# Side-chain replacements in a minibinder against FliW

The target was the flagellar assembly protein FliW from Anaerovorax, or possibly one domain of it. The site comprised hydrophobic strand residues bordered by loops and short helices, and the binder was a helical protein of 93 residues.

Target sequence: MKVNTKYFGELEINTEEVLSFTEGLFGFESEKQFILIRFDDDTILCLQSLKESELAFIVMNPFHLFPNYTPMLSNSELQDLDATTSTDLFYYVIAVIHEPFQNTTINLKCPIAVNPEKKKAKQVILENSNYAMRETIVSVEEKEGLSCSY

Starting binder sequence: EKTFFDYLEEYAKKKGNGKLEEVIKMAKEIIKDAKDDSDVRDALRRILSKADGLTSEIKEDLQKFVSSADEEELRKKAPFILLYIILFILARQ

Structure prediction before any mutation:
Amino acid sequence: MKVNTKYFGELEINTEEVLSFTEGLFGFESEKQFILIRFDDDTILCLQSLKESELAFIVMNPFHLFPNYTPMLSNSELQDLDATTSTDLFYYVIAVIHEPFQNTTINLKCPIAVNPEKKKAKQVILENSNYAMRETIVSVEEKEGLSCSY
Amino acid sequence: EKTFFDYLEEYAKKKGNGKLEEVIKMAKEIIKDAKDDSDVRDALRRILSKADGLTSEIKEDLQKFVSSADEEELRKKAPFILLYIILFILARQ
């Protein structure tokens, strides 16, 4: 199928890759259908609306930078995604590219959970977590040198 | 199947933008090298010097990070750095 995209103009995509967001995204609840366009790997992706060409989000695999990330969904959230456990799902987090680059953040608090078999997706809030909505991707410099620097 | 950078390369070719094509080709090599655990610092410096679509302020900010981060951090963050470069070049086209 053909999709008008924010960054590439018109693209031909496989209809089997369309994700259904039954409740949309926070702030964009009327947008029900998106595709994921991968970079060269699964680290960064573009989540592109099918209907609104200017509506696209940069998302990333949170486990790339935060390997101990542990999203846990409620039973109702799992049921909405036709999933049995939180580990049955793929997770992506919206990245906000900021100037300067060091201010770039990801939303670990509100991941997008995807059932890859059902092609269903939902943005959720991890209410019982200390994860940040604006977690910087740049590590604290000189951590290894803290004990040596003084 | 095609990736973000494959679509960008096709877009740059259709627009006749040879400088953007070169930047995208350099970006693809940096991501490949990062996956192979190669040091990517010098390649990131080279792509920044060729990225004519960026302001001097953006180049300085990125060069500061590329110079101060350790090798592992650069490999992990290279996709974000490359995305940042390319999106700002596209915004100026």
């Amino acid at each position: 199928m053909k999709v008008n995209t924010k960054y590439f103009g018109e693209l031909e995509i496989n209809t089997e890759e369309v994700l259904s967001f039954t409740e949309g995204l926070f702030g964009f609840e009327s947008e029900k259908q998106f595709i994921l366009i991968r970079f060269d790997d699964d680290t960064i992706l573009c989540l592109q609306s099918l209907k609104e060409s200017e509506l696209a989000f940069i998302v990333m695999n949170p486990f790339h930078l935060f390997p101990n990330y542990t999203p846990m969904l409620s039973n109702s959230e799992l049921q909405d995604l036709d999933a049995t456990t939180s580990t049955d799902l793929f997770y992506y987090v919206i990245a906000v590219i900021h100037e300067p680059f060091q201010n770039t953040t990801i939303n670990l608090k509100c991941p997008i959970a995807v059932n890859p078999e059902k092609k269903k997706a939902k943005q959720v809030i991890l209410e019982n977590s200390n994860y940040a909505m604006r977690e910087t991707i740049v590590s604290v410099e000189e951590k290894e040198g803290l004990s040596c620097s003084y | 199947e095609k990736t973000f950078f494959d679509y960008l390369e096709e877009y740059a070719k259709k627009k006749g933008n040879g400088k953007l094509e070169e930047v995208i080709k350099m970006a693809k090599e940096i991501i490949k090298d990062a996956k192979d655990d190669s040091d990517v610092r010098d390649a990131l410096r080279r792509i920044l010097s060729k990225a004519d679509g960026l302001t001097s302020e953006i180049k300085e900010d990125l060069q500061k990070f590329v110079s101060s981060a350790d090798e592992e951090e650069l490999r992990k963050k290279a996709p974000f750095i490359l995305l940042y470069i390319i999106l700002f070049i596209l915004a100026r086209q």

Initially, binder helix 1 lay against target F8 and F39, while helices 4 and 5 met the region around target F101. All structures and binding outcomes here were computed, not measured. Each trial was compared with its parent, the best design up to that point.

## Trial 1: F5L

F5L seemed to help predicted binding greatly and was carried forward. In helix 1, leucine rested against target F39 as phenylalanine had. Binder I31 and L82 gained contact with F39, while binder T3 lost it. The smaller side chain may have let its neighbours close around the target's ring.

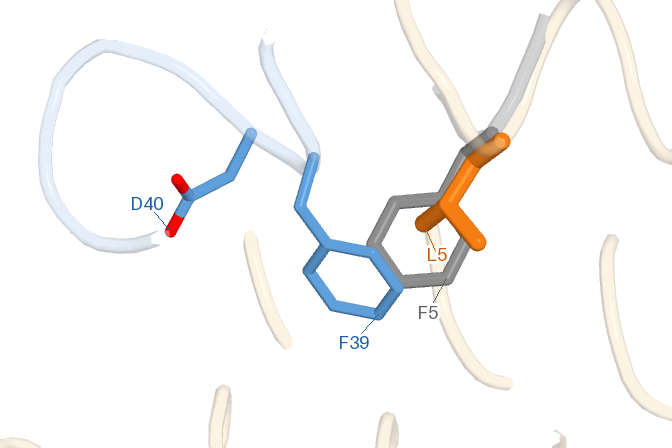
F5L beside target F39 and D40, with the old side chain gray, the new one orange and target residues blue. Dashes in these pictures mark polar contacts in a single prediction; the discussion ignores those that don't recur across predictions.

## Trial 2: K64Q, F80V and Y84M

In the variant with K64Q, F80V and Y84M, predicted binding was far weaker than in the parent, which was retained. The binder could not be placed reliably, so its new contacts were unknown. Previously, K64 in helix 4 had only grazed target L146. In helix 5, F80 had lain among target I44, M60, L65, F101 and I137, and Y84 against target I97, P100 and F101. Losing both rings plausibly undermined this hydrophobic contact, but the individual effects were not separated.

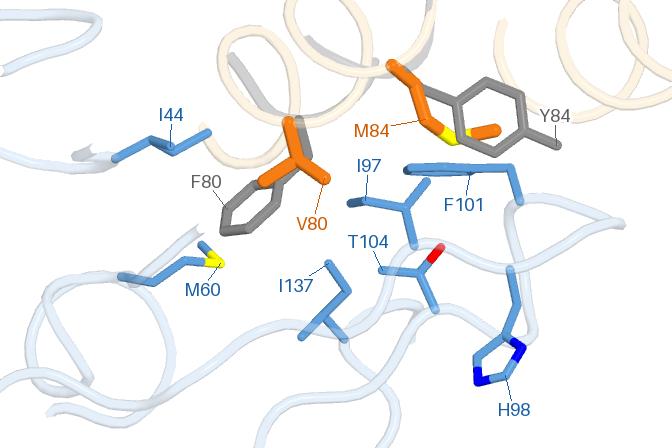
F80V and Y84M among target I44, M60, I97, F101 and I137.

## Trial 3: Y84M

Relative to the parent, Y84M alone gave a far poorer predicted binder and was discarded. Methionine still touched target I97 and F101 and reached E99, but lost the P100 contact and tyrosine's hydrogen bond to the F101 backbone. Nonpolar packing alone apparently could not replace a ring bearing a hydroxyl group.

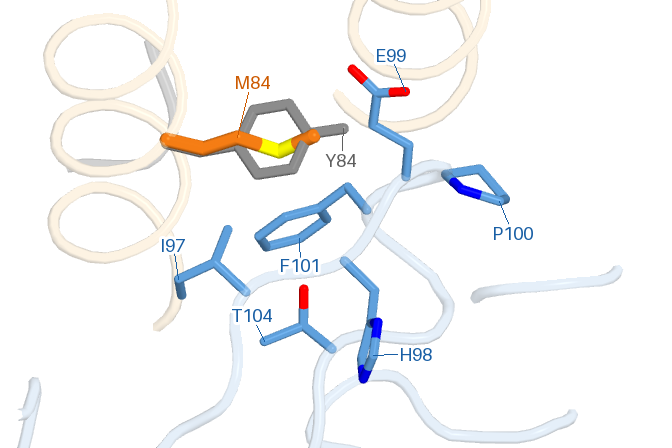
Y84M beside target I97, E99, P100 and F101.

## Trial 4: L8A, K77L and L90I

Modelling indicated that L8A, K77L and L90I together greatly strengthened the interface, and all three were carried forward. In helix 5, K77 had formed a hydrogen bond to the target I137 backbone and a salt bridge with target E142. Leucine instead nestled against target L65, I137 and V138, a patch suited to a nonpolar side chain. A8 in helix 1 kept the contact with target F8, while I90 in helix 5 remained peripheral, brushing target Y7 and now F8. This trial could not apportion the gain.

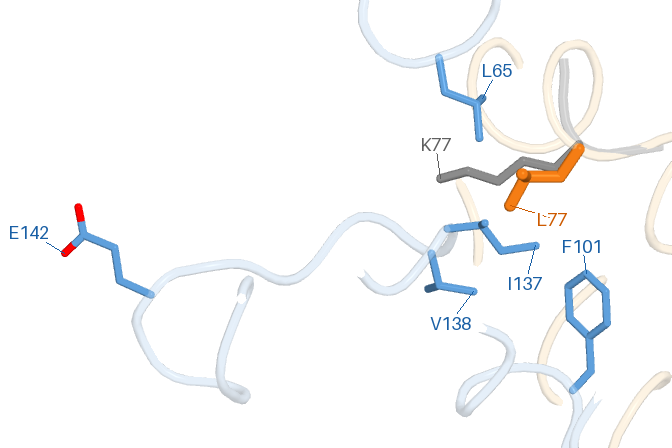
K77L near target L65, I137, V138 and E142.

## Trial 5: K76R

K76R seemed not to matter for predicted binding, and lysine was kept. Both helix 5 residues touched target L65 and hydrogen-bonded to target H64 through the binder backbone, an interaction that requires no particular side chain.

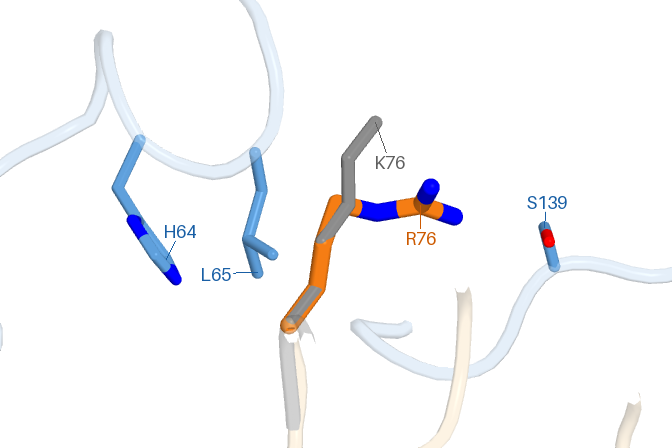
K76R beside target H64, L65 and S139.

## Trial 6: A8L

In the A8L variant, predicted binding was weaker than in the parent, so alanine stayed. Leucine touched target F8 just as alanine had, but farther away binder D61 left target P100 and binder Y84 lost a hydrogen bond to the target H98 backbone. The extra bulk may have shifted the binder's seating. This reversal suggested that L8A had contributed to the gain in trial 4.

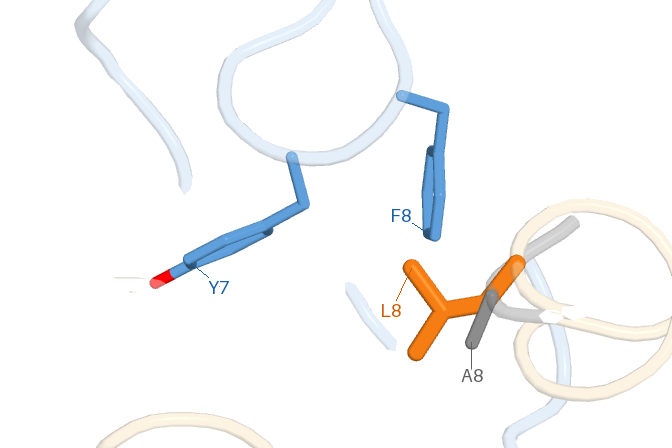
A8L beside target Y7 and F8.

## Trial 7: Y7R

Relative to the parent, Y7R made a poorer predicted binder and was rejected. The helix 1 tyrosine had contacted target F8, L11, I13 and I37 and hydrogen-bonded to the target E12 backbone. Arginine reached only F8 and L11. A flexible, charged side chain probably covered this hydrophobic strand surface less well than a ring.

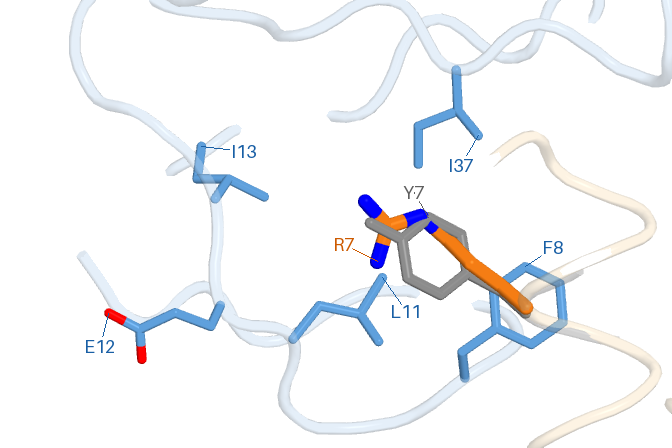
Y7R against target F8, L11, E12, I13 and I37.

## Trial 8: E73K, L77A and L87T

Modelling indicated that E73K, L77A and L87T left the interface about as strong as before, and none was adopted. All lay in helix 5. K73 gave up glutamate's hydrogen bonds with target S139 and only skimmed target V138 and E141. A77 exchanged target L65, I137 and V138 for F101, while T87 kept target Y7 but lost target I58. Binder D61 gained a hydrogen bond to the target F101 backbone. Either the lost contacts were dispensable or the changes offset one another.

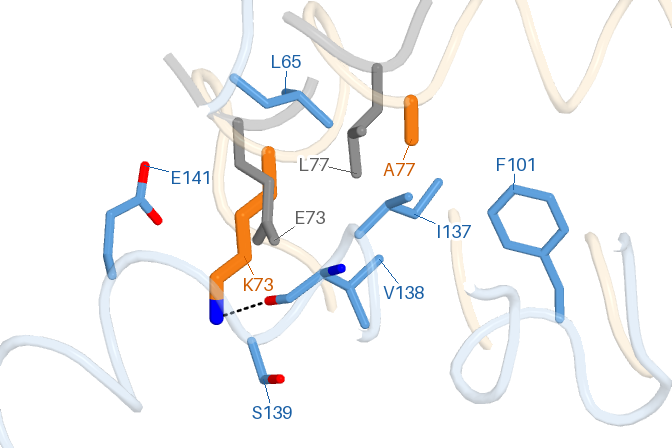
L77A and E73K near target L65, F101, I137, V138, S139 and E141.

## Trial 9: L83A

L83A seemed to hurt predicted binding and was dropped. The helix 5 leucine had spanned target F39, I44 and I58, whereas alanine touched only F39. Shortening it probably left a gap over the hydrophobic strands.

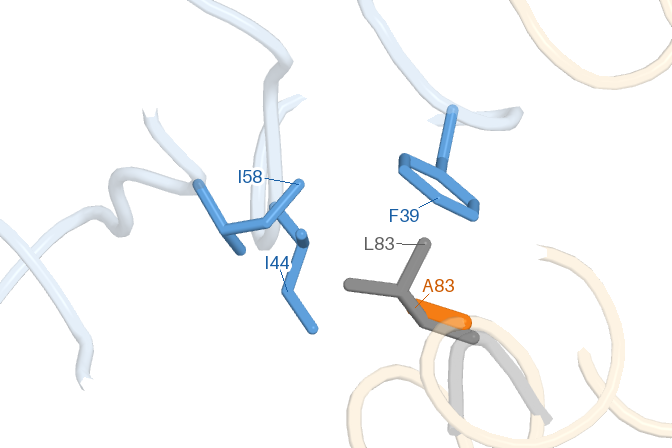
L83A facing target F39, I44 and I58.

## Trial 10: D61E

In the D61E variant, predicted binding was about as strong as in the parent, which remained in place. Aspartate in helix 4 had rested on target P100, while the longer glutamate scarcely reached target Q102. The charge was conserved, and the P100 contact appeared to contribute little.

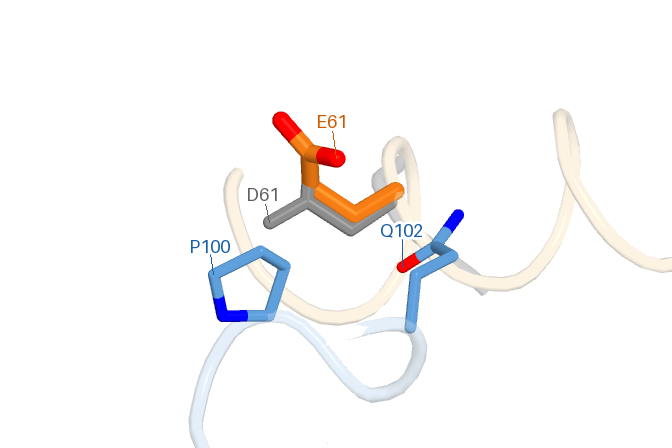
D61E near target P100 and Q102.

## Trial 11: A43M, L83A and Y84I

Relative to the parent, A43M, L83A and Y84I yielded a poorer predicted binder, and none was kept. Binder position 43, in helix 3, made no stable target contact with either residue. A83 again lost target I44 and I58. I84 retained target I97 and F101 but could not supply tyrosine's hydrogen bond to the target H98 backbone. Since L83A was unfavorable by itself, the cost of Y84I remained uncertain.

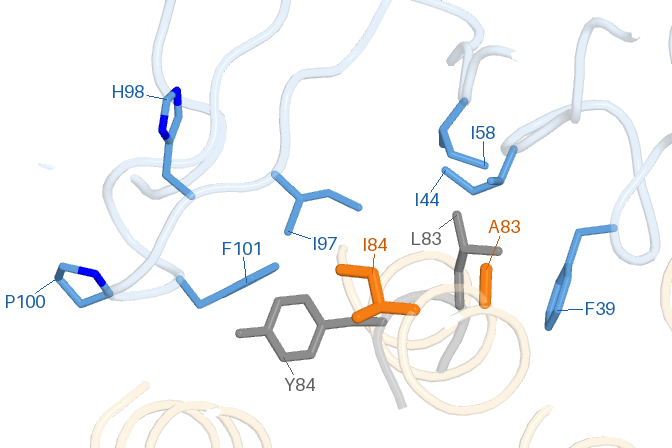
Y84I and L83A near target F39, I44, I58, I97, H98 and F101.

## Trial 12: D61F

Modelling indicated that D61F weakened the interface, so aspartate was retained. Phenylalanine kept target P100 and added target Q102, but binder F65 lost its own contact with Q102. Given that glutamate was tolerated, the ring may have crowded its neighbour or been ill suited to this polar edge.

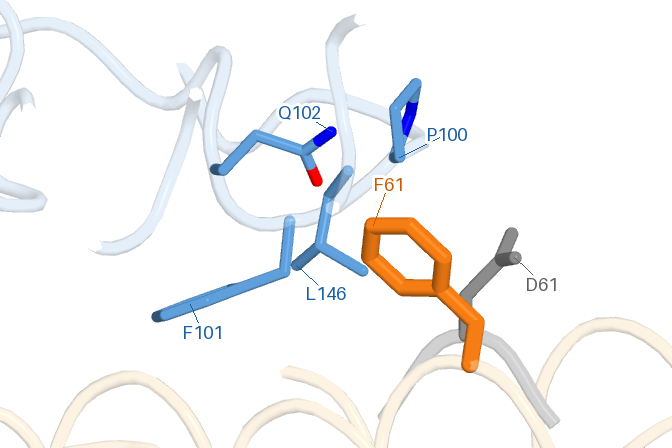
D61F beside target P100, F101 and Q102.

## Trial 13: P79K

P79K seemed to help predicted binding and was carried forward. The helix 5 proline had touched target F39 and I44. Lysine kept F39, lay against target D40 and formed salt bridges with D40 and D41. Binder F80 and F88 also gained target I97, and binder I86 gained F39, although binder L83 lost I44. The positive charge probably complemented the acidic loop, and removing proline may also have regularized the helix.

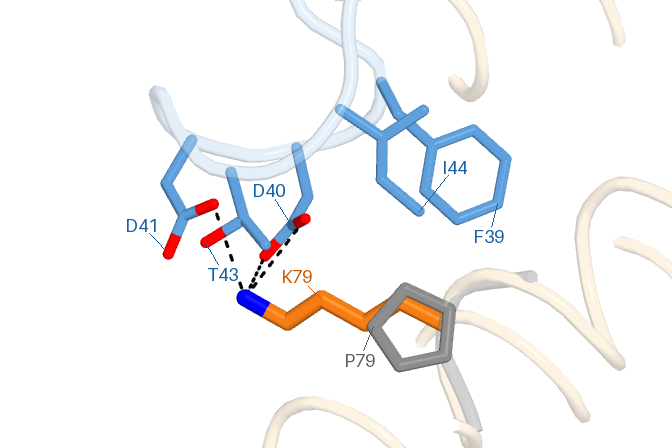
P79K beside target F39, D40, D41 and I44.

## Trial 14: F4W, L5F and Y7L

In the variant with F4W, L5F and Y7L, predicted binding was weaker than in the parent, and these helix 1 replacements were discarded. W4 traded target Y7 for I37 while keeping target F8, F39, C46 and the backbone hydrogen bond with R38. L7 lost target I37. F5 still touched target F39 but lacked leucine's backbone hydrogen bond to it, and binder I31, K79 and L82 all lost F39. This echoed trial 1 and suggested crowding by F5, although the other replacements may have contributed.

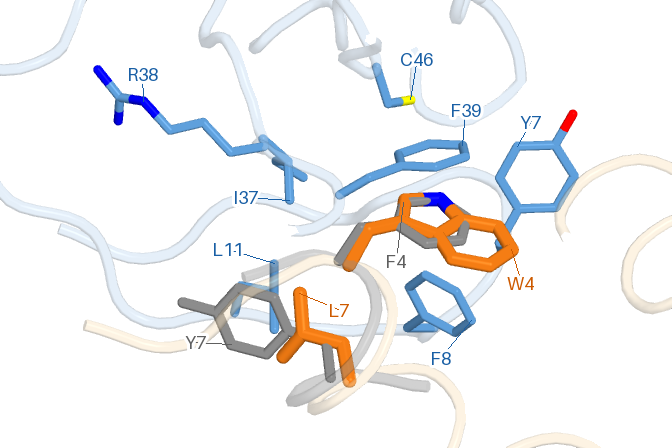
F4W and Y7L among target Y7, F8, L11, I37, F39 and C46.

## Trial 15: K64N

Relative to the parent, K64N gave an equivalent predicted binder and was not adopted. Neither side chain at this helix 4 position made a lasting contact with the target, which probably explained the tolerance.

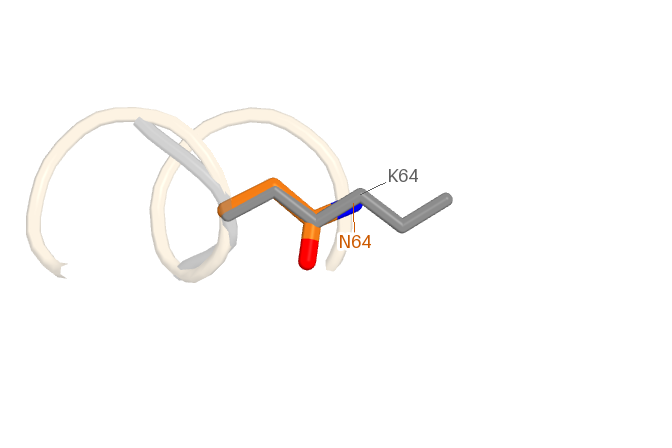
K64N, with no target residue near enough to be drawn.

## The resulting design and the target's preferences

The best design came from trial 13 and carried F5L, L8A, K77L, P79K and L90I. Its interface was modelled with confidence, and its predicted binding was far better than that of the starting design.

Final binder sequence: EKTFLDYAEEYAKKKGNGKLEEVIKMAKEIIKDAKDDSDVRDALRRILSKADGLTSEIKEDLQKFVSSADEEELRKLAKFILLYIILFIIARQ

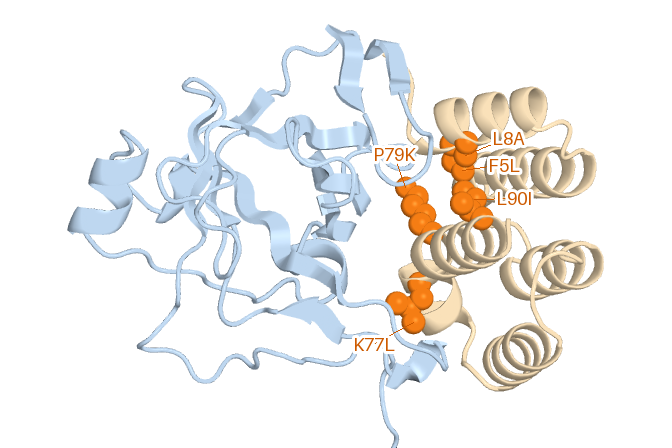
The final complex, with the target pale blue, the binder pale orange and side chains differing from the start as orange spheres.

The predictions favored a hydrophobic interface carried by binder helices 1 and 5, with closely matched side-chain sizes. In helix 1, they preferred leucine at 5 against target F39, alanine at 8 against target F8, and tyrosine at 7 over target L11 and I37. In helix 5, they favored leucine at 83 over the strands, tyrosine at 84 for both packing and hydrogen bonding to the target's H98–F101 backbone, and lysine at 79 opposite target D40 and D41. Binder F4 and F80 made extensive nonpolar contacts but were never replaced alone, and the benefit of binder L77 remained unresolved.

The predictions argued against added bulk at binder positions 5 and 8, arginine at 7, truncation at 83, methionine at 84 and phenylalanine at 61. They tolerated conservative replacements at 61 and 76, and asparagine at 64, away from the interface.